A lone tryptophan, set in a loop, stood out in this site on an SRPBCC family protein from Dermacoccus. The binder was a helical miniprotein of 74 residues.

Target sequence: MGRAGFAFRIDTALAPHEAWRRVVDVSAHGEVVPFTTGHGPAPEDAVVGSRYVARTRLGPLGFDDVMVVREIEAGRRVVFEKVGRLLGGVVTVEITPVRRAAGPDGERGLDGGAQVVWAQSITLPWVPVRLRPVAAVVTCAAAPAIGAGYRRVVTKLLDPHR

Starting binder sequence: LKILRLILVQIFLQFAYAYFLGGDDDPEESIKKFKDLLESVVDFYKEISDDEDEIKIVKSMVKAYYKAFKKANQ

Modelled complex:
């Protein structure tokens, strides 16, 4: 049984450092994720063990998605582990510099651009142990489409014209 | 317990939002499908709870997610 999760690749005209900064700057993710604000240290201050919280609120109701940095390499890589009670999993982001000739329409950002690979596993720690195999099957079946939607959101985050 | 059910609905709506956003349908069809799901969520919640305050919260959540989804597909 495969683990529930998704992965995708985004090419961006952003320089690798800027793409990485936007990924780590959890406080800015609220612009692309509904009803969510991010909290944690600035990307410049992020280290292994840094704690980030994506706080989703709608009126008096909400939940926290708590993440801890497990691996970090500025401009190249970050690994977050979700450690909250409701949402679990690991997010791995790897960034590779891309060197390209200018495109047909004169776009030059690709000479300093980046390829971003995003991989994320999904676990639901609140699910009783007896039901976890069922939850895993359902999550596995839904994960590719959830990942496609997440890809659209992250593409907006990494849009150089934001 | 009641708060947990409401939080689980919100988490479900968050995943459903991503699910339908990632579909290959054109924007109008995606919006229609998401709206149909949102109506079903309200109906389902009424089957498991008779608490009017909880139902109002679910309806409010659904409205907020619908507005956010339409905006995301503009």
């Amino acid at each position: 049984m495969g683990r529930a999760g998704f992965a995708f690749r985004i090419d961006t005209a952003l320089a690798p450092h800027e793409a990485w900064r936007r990924v780590v700057d959890v406080s800015a993710h609220g612009e692309v994720v509904p009803f969510t604000t991010g909290h944690g240290p600035a990307p410049e201050d992020a280290v292994v063990g840094s704690r980030y919280v994506a706080r989703t609120r709608l009126g008096p109701l909400g939940f926290d998605d708590v993440m801890v940095v497990r691996e970090i390499e500025a401009g190249r890589r970050v690994v977050f582990e979700k450690v909250g009670r409701l949402l679990g999993g690991v997010v791995t982001v790897e960034i590779t510099p891309v060197r390209r000739a200018a495109g047909p329409d004169g776009e030059r950002g690709l000479d300093g651009g980046a390829q971003v690979v995003w991989a994320q596993s999904i676990t639901l720690p609140w699910v009783p142990v007896r039901l976890r195999p069922v939850a895993a099957v359902v999550t596995c079946a839904a994960a590719p489409a959830i990942g496609a939607g997440y890809r659209r959101v992250v593409t907006k985050l990494l849009d150089p014209h934001r | 317990l009641k708060i947990l059910r409401l939080i689980l609905v919100q988490i479900f709506l968050q995943f459903a939002y991503a699910y339908f956003l990632g579909g290959d349908d054109d924007p109008e069809e995606s919006i229609k499908k998401f709206k149909d799901l949102l109506e079903s969520v309200v109906d389902f919640y009424k089957e498991i709870s008779d608490d009017e305050d909880e139902i109002k919260i679910v309806k409010s959540m659904v409205k907020a997610y619908y507005k956010a989804f339409k905006k995301a597909n503009q």

The binder's first helix ran past that tryptophan, target W126, and along target L61, F63, P34 and I146, ending near R152. Its third helix covered target F35 and L58. All structures and binding effects described here came from computational prediction, not laboratory testing. Each variant was compared with the reference, the best design up to that point.

## Variant 1: L8F

The predicted effect of L8F on binding, judged against the reference, was neutral. Phenylalanine lay against target W126 just as leucine had, while binder I7 lost contact with target L61. An aromatic partner apparently offered the tryptophan no advantage, and L8 stayed.

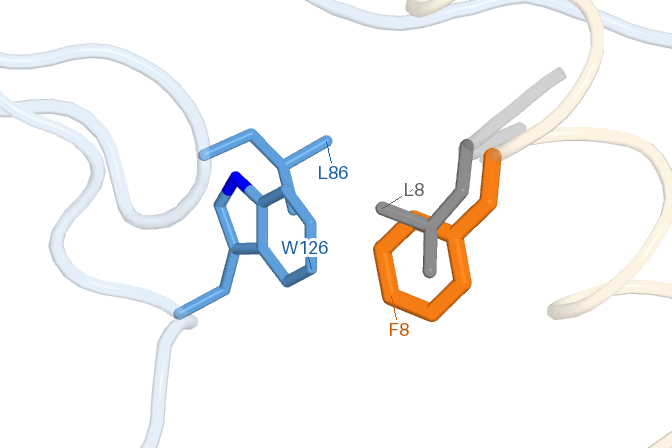
L8F beside target L86 and W126, with the old side chain gray, the new one orange and target residues blue. Only one of the repeated predictions is pictured each time, with dashes for its possible hydrogen bonds; a bond that most other predictions lack is treated as absent in the text.

## Variant 2: Q14N

With Q14N, the target was predicted to be held more tightly. Glutamine had hydrogen-bonded to the backbone of target P34 and touched F63. Asparagine, one carbon shorter, instead met target V33 and hydrogen-bonded to T56. Binder Y19 also gained a backbone hydrogen bond to target R152, though it left A145. The shorter amide may have seated the helix better, and this variant became the reference.

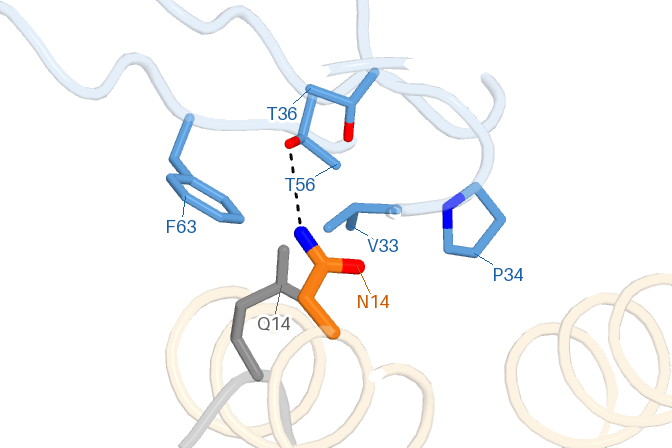
Q14N among target V33, P34, T36, T56 and F63.

## Variant 3: L37V

The L37V change was computed to be neutral for binding. Neither side chain made lasting contact with the target from this position in the second helix, which probably explained the indifference. Leucine was retained.

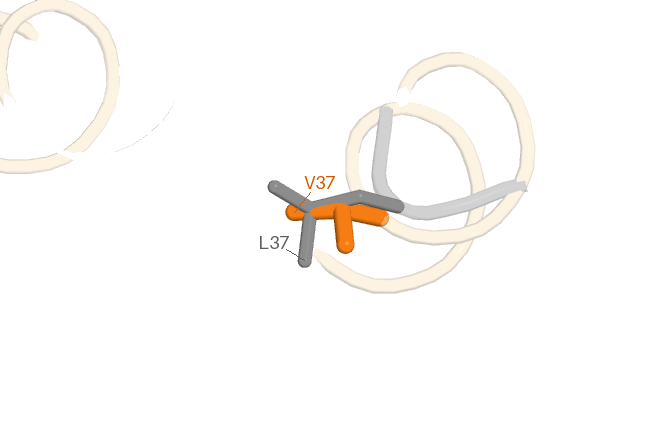
L37V, with no target residue near enough to be drawn.

## Variant 4: A68L

The A68L variant looked, in the prediction, like a far worse binder than the reference. Alanine on the third helix had rested against target F35, whereas with leucine no reliable complex emerged. The likely reason was too little room for a larger side chain. A68 stayed.

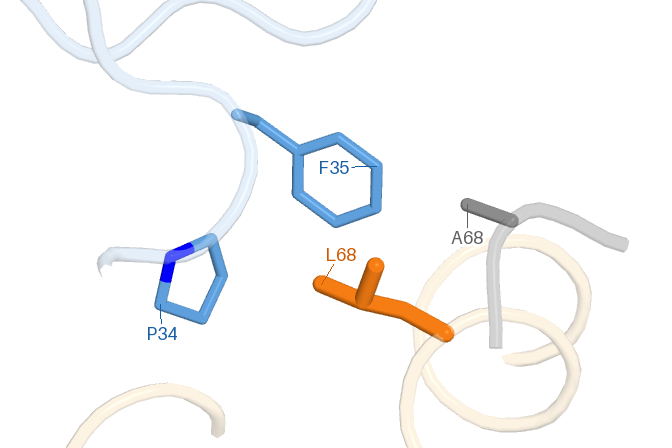
A68L next to target P34 and F35.

## Variant 5: G22M and A64P

The modelled effect of G22M with A64P was a large reduction in binding. Loop residue G22 had only grazed target R152 and K156, while A64 had sat against F35 and L58. The variant could not be placed with confidence and was dropped. Proline lacks the backbone NH that a helix needs, making A64P a suspect, but neither mutation was tested alone.

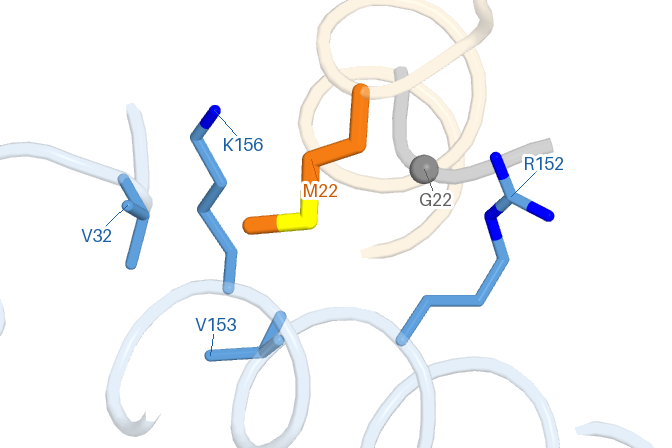
G22M near target V32, R152, V153 and K156.

## Variant 6: N14W and G23D

With N14W and G23D, the expected hold on the target was much weaker. No trustworthy binding arrangement was found. Tryptophan may have been too bulky to replace the asparagine lying by target V33 and T56, although aspartate also restricted a flexible loop position near target R152. Both mutations were discarded.

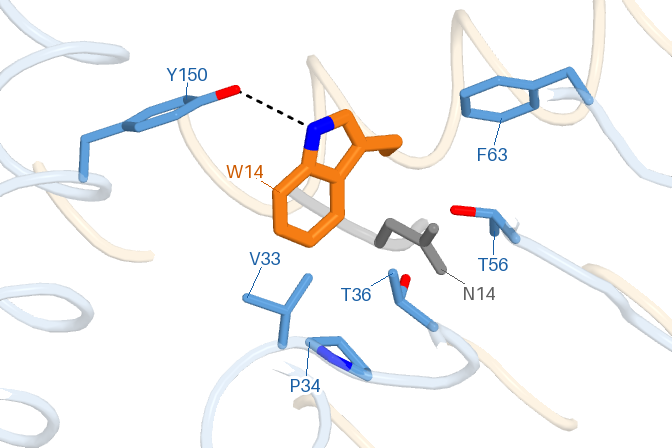
N14W among target V33, P34, T36, T56, F63 and Y150.

## Variant 7: Y19A and G23F

The Y19A and G23F changes together were predicted to hurt binding. Tyrosine had covered target A148, G149 and R152, but alanine reached only A145. F23 also touched that residue and took over the backbone hydrogen bond to R152, while binder Q10 lost target T56 and L61. The new ring seemingly failed to compensate for the old one, and the reference stood.

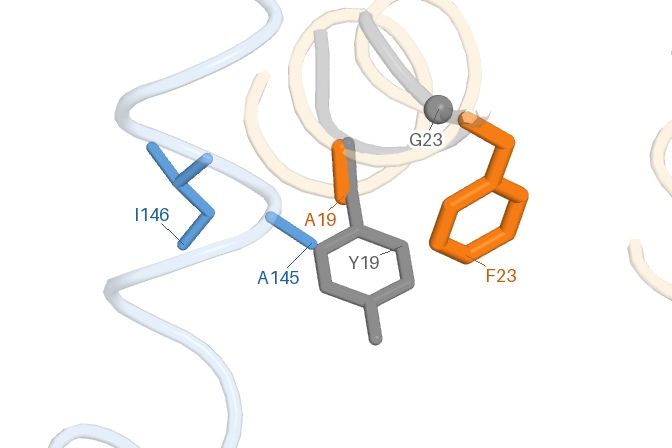
Y19A and G23F by target A145 and I146, with the old binder laid onto the new pose.

## Variant 8: I7T

The I7T variant was modelled as neither a better nor a worse binder than the reference. Threonine kept the contact with target F63 but gave up L61, while binder I11 gained target L86 and binder N14 gained F63. These shifts may have cancelled out. I7 remained.

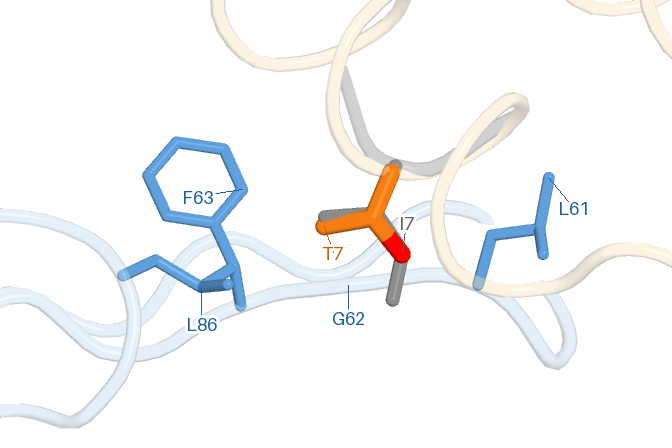
I7T beside target L61, G62, F63 and L86.

## Variant 9: F15Y and Y65H

The computed effect of F15Y with Y65H was a steep loss of binding. F15 had lain on target A145 and I146, and Y65 across P34, F35 and L58. Both mutations added polarity against nonpolar surfaces, which plausibly explained why no dependable complex formed. Their shares of the damage were unknown, and neither was kept.

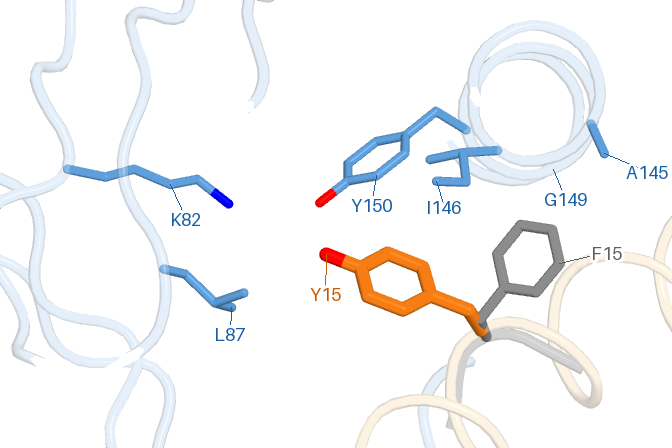
F15Y amid target K82, L87, A145, I146, G149 and Y150.

## Variant 10: L1G and I3R

With L1G and I3R, a tighter hold on the target was predicted. Position 1 had no persistent contact in either form. Isoleucine had brushed target L61, arginine brushed both P60 and L61, and binder I11 regained target L86. Such small contact changes did not clearly explain the gain. Both mutations entered the reference.

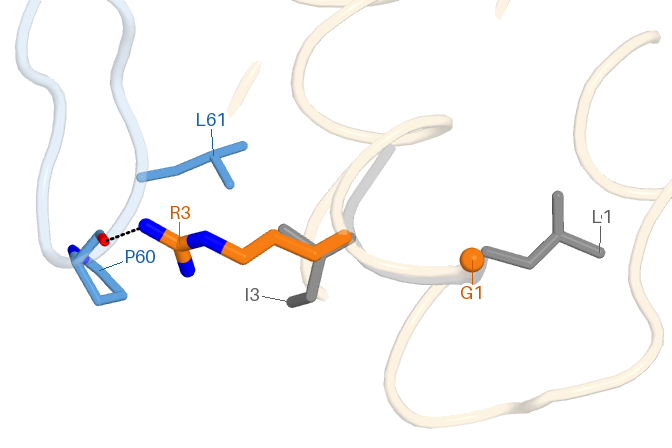
I3R and L1G, shown with target P60 and L61.

## Variant 11: I7Y and N14V

The I7Y and N14V changes were expected to hurt binding severely. Tyrosine traded target F63 for L61, G62 and L86. Valine touched target F63 but lost V33 and, having no polar group, the hydrogen bond to T56. That lost bond was a plausible cause, though the bulky tyrosine could have contributed. The pair was rejected.

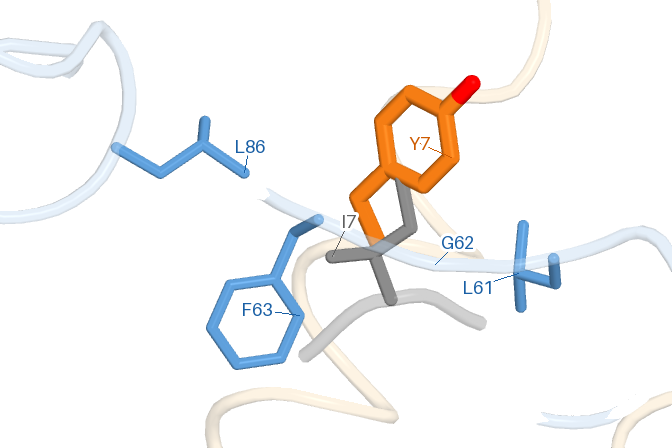
I7Y against target L61, G62, F63 and L86.

## Variant 12: F20Y and A64Q

The variant with F20Y and A64Q looked like a worse predicted binder than the reference. Either ring at position 20 merely skimmed target R152. Glutamine at 64 kept target L58 but lost F35, suggesting that a long polar side chain suited this nonpolar patch less than alanine. Neither mutation was isolated or carried forward.

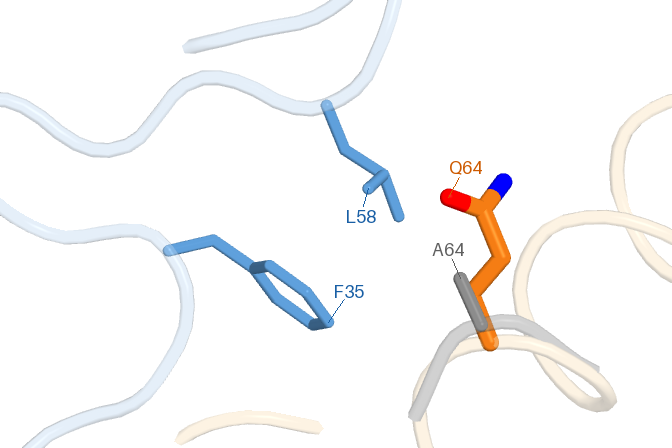
A64Q next to target F35 and L58.

## Variant 13: Y19A and Y65E

The predicted effect of Y19A with Y65E was a sharp reduction in binding. One ring was removed from target A148 and R152, and the other, over P34, F35 and L58, was replaced by a charge. Stripping two patches at once probably explained why the binder found no convincing position. Both tyrosines stayed.

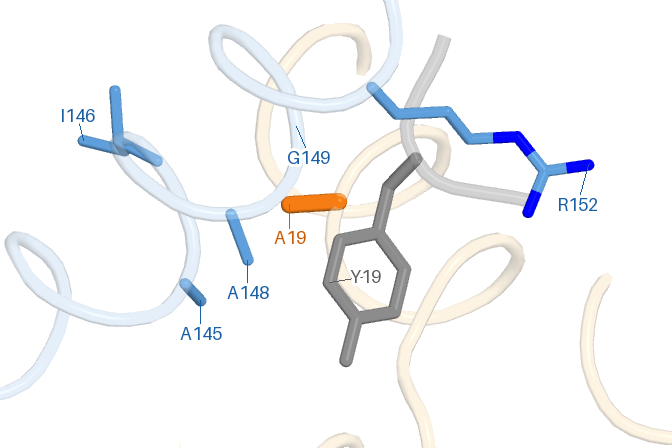
Y19A facing target A145, I146, A148, G149 and R152.

## Variant 14: F15Y and Y19W

With F15Y and Y19W, the modelled hold on the target was weaker. Y15 kept target I146 but lost A145. W19 added target A145 and G149 to tyrosine's contacts and preserved the backbone hydrogen bond to R152. Broader coverage was not enough, perhaps because the new hydroxyl at 15 or the larger ring at 19 fitted poorly. The reference was unchanged.

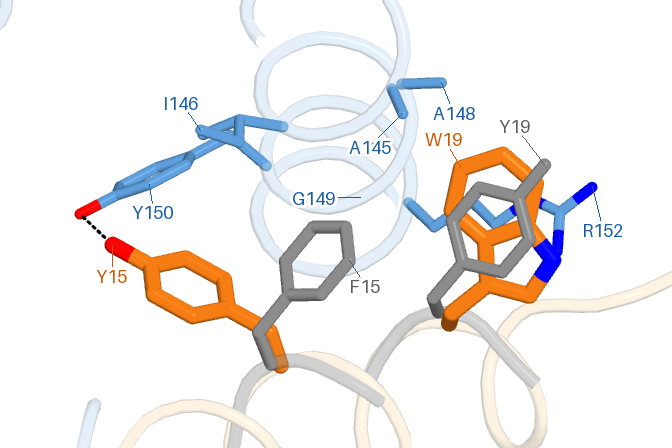
Y19W and F15Y along target A145, I146, A148, G149, Y150 and R152.

## Variant 15: Q10L and K56E

The Q10L and K56E changes were computed to help binding. Leucine gave up glutamine's hydrogen bond to the backbone of target G62, but lay against T56, L58, L61, G62 and F63. Binder M61 gained target L61, and binder A68 gained P34. Binder position 56 had no stable contact either way, so better nonpolar packing was the likelier explanation, though a charge effect remained possible. The pair joined the reference.

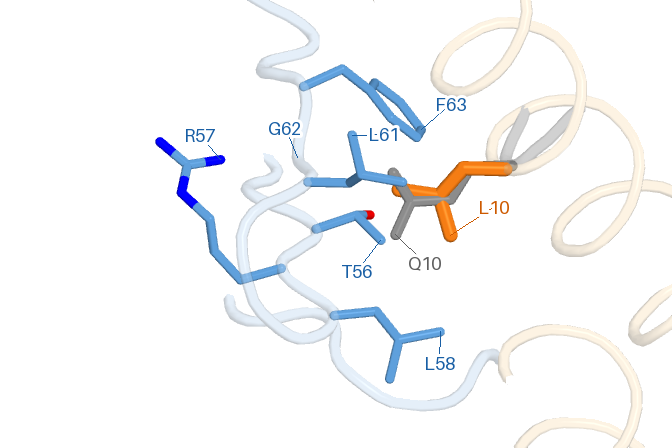
Q10L surrounded by target T56, R57, L58, L61, G62 and F63.

## Variant 16: L21M and G22P

The variant with L21M and G22P looked like a better binder than the reference in the prediction. Leucine had hardly reached target V32 and K156. Methionine settled against both and against R152, to which its backbone hydrogen-bonded. P22 made no lasting contact. Elsewhere, binder A18 gained target G149, binder Y19 shifted its packing from R152 to A145, and binder I7 left target F63. Methionine's flexible reach and proline's stiffening of the loop could each have helped, and both were adopted.

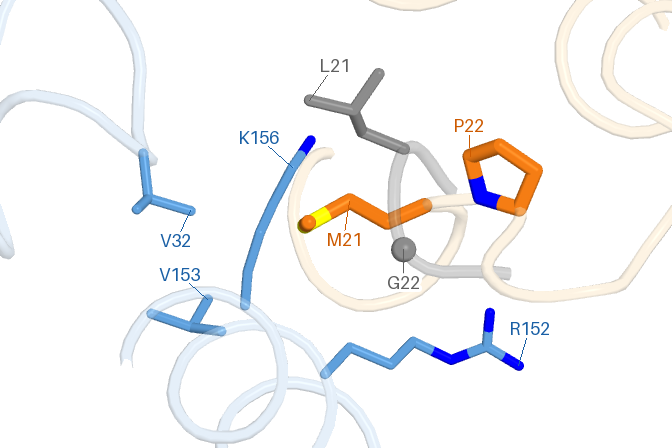
L21M and G22P near target V32, R152, V153 and K156.

## Variant 17: L8E and A68I

The expected effect of L8E with A68I was a large reduction in binding. Glutamate still touched target W126, and isoleucine added F35 to alanine's contact with P34, so the contacts alone did not explain the loss. Crowding at 68 would agree with A68L, but a charge against the tryptophan might also have been costly. Neither mutation was kept.

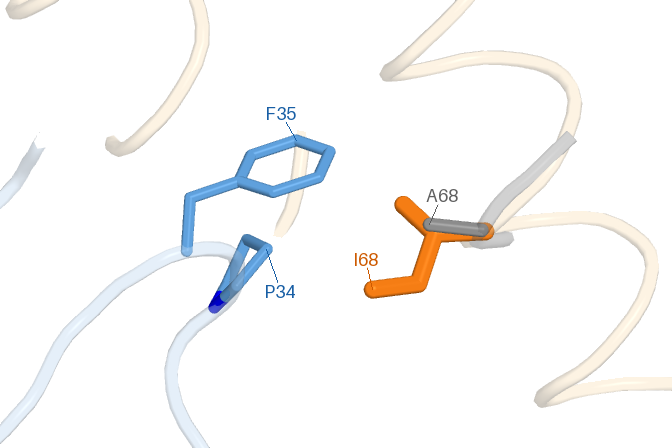
A68I against target P34 and F35.

## Variant 18: Y19F

With Y19F, the target was predicted to be held about equally tightly. Phenylalanine preserved the contacts with target A145 and A148 and the backbone hydrogen bond to R152, while binder F15 exchanged target A145 for Y150. The tyrosine hydroxyl therefore seemed dispensable, but with nothing gained, Y19 stayed.

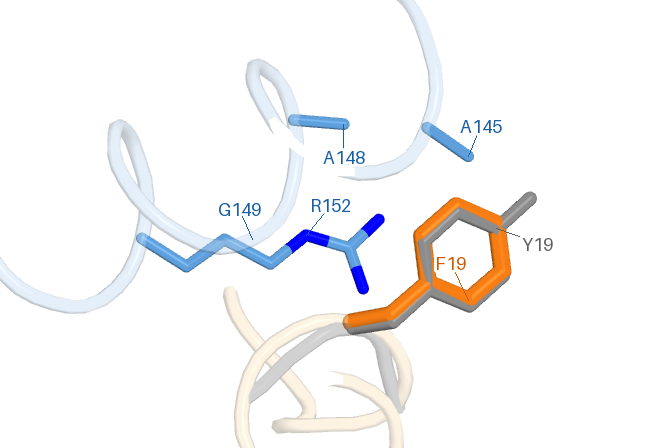
Y19F beside target A145, A148, G149 and R152.

## The design and its lessons

The best design was variant 16, which carried L1G, I3R, Q10L, Q14N, L21M, G22P and K56E. It was predicted to bind far better than the starting design, with a confidently modelled interface.

Final binder sequence: GKRLRLILVLIFLNFAYAYFMPGDDDPEESIKKFKDLLESVVDFYKEISDDEDEIEIVKSMVKAYYKAFKKANQ

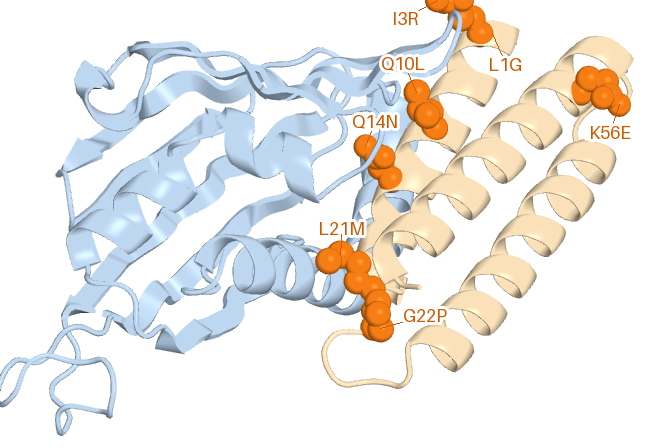
The final complex, with the target pale blue, the binder pale orange and side chains that differ from the start as orange spheres.

The predictions favored a largely nonpolar first helix, with binder L10 and I11 covering the target surface around L58, L61, F63 and L86, and L4 and L8 against W126. Polar contacts were few: asparagine at 14, preferred over glutamine, bonded to target T56, and binder R3 to the backbone of P60. Along the target helix, they favored phenylalanine at 15, tyrosine or phenylalanine at 19, and methionine followed by proline at 21 and 22, with the binder's backbone bonding to R152. Over target P34, F35 and L58, they favored tyrosine at 65 amid small alanines at 64 and 68.

The clearest thing to avoid was bulk at binder position 68. With less certainty, because these mutations came in pairs, the predictions also disfavored proline or glutamine at 64, tryptophan or valine at 14, loss of the ring at 19, and added polarity at 8, 15 or 65.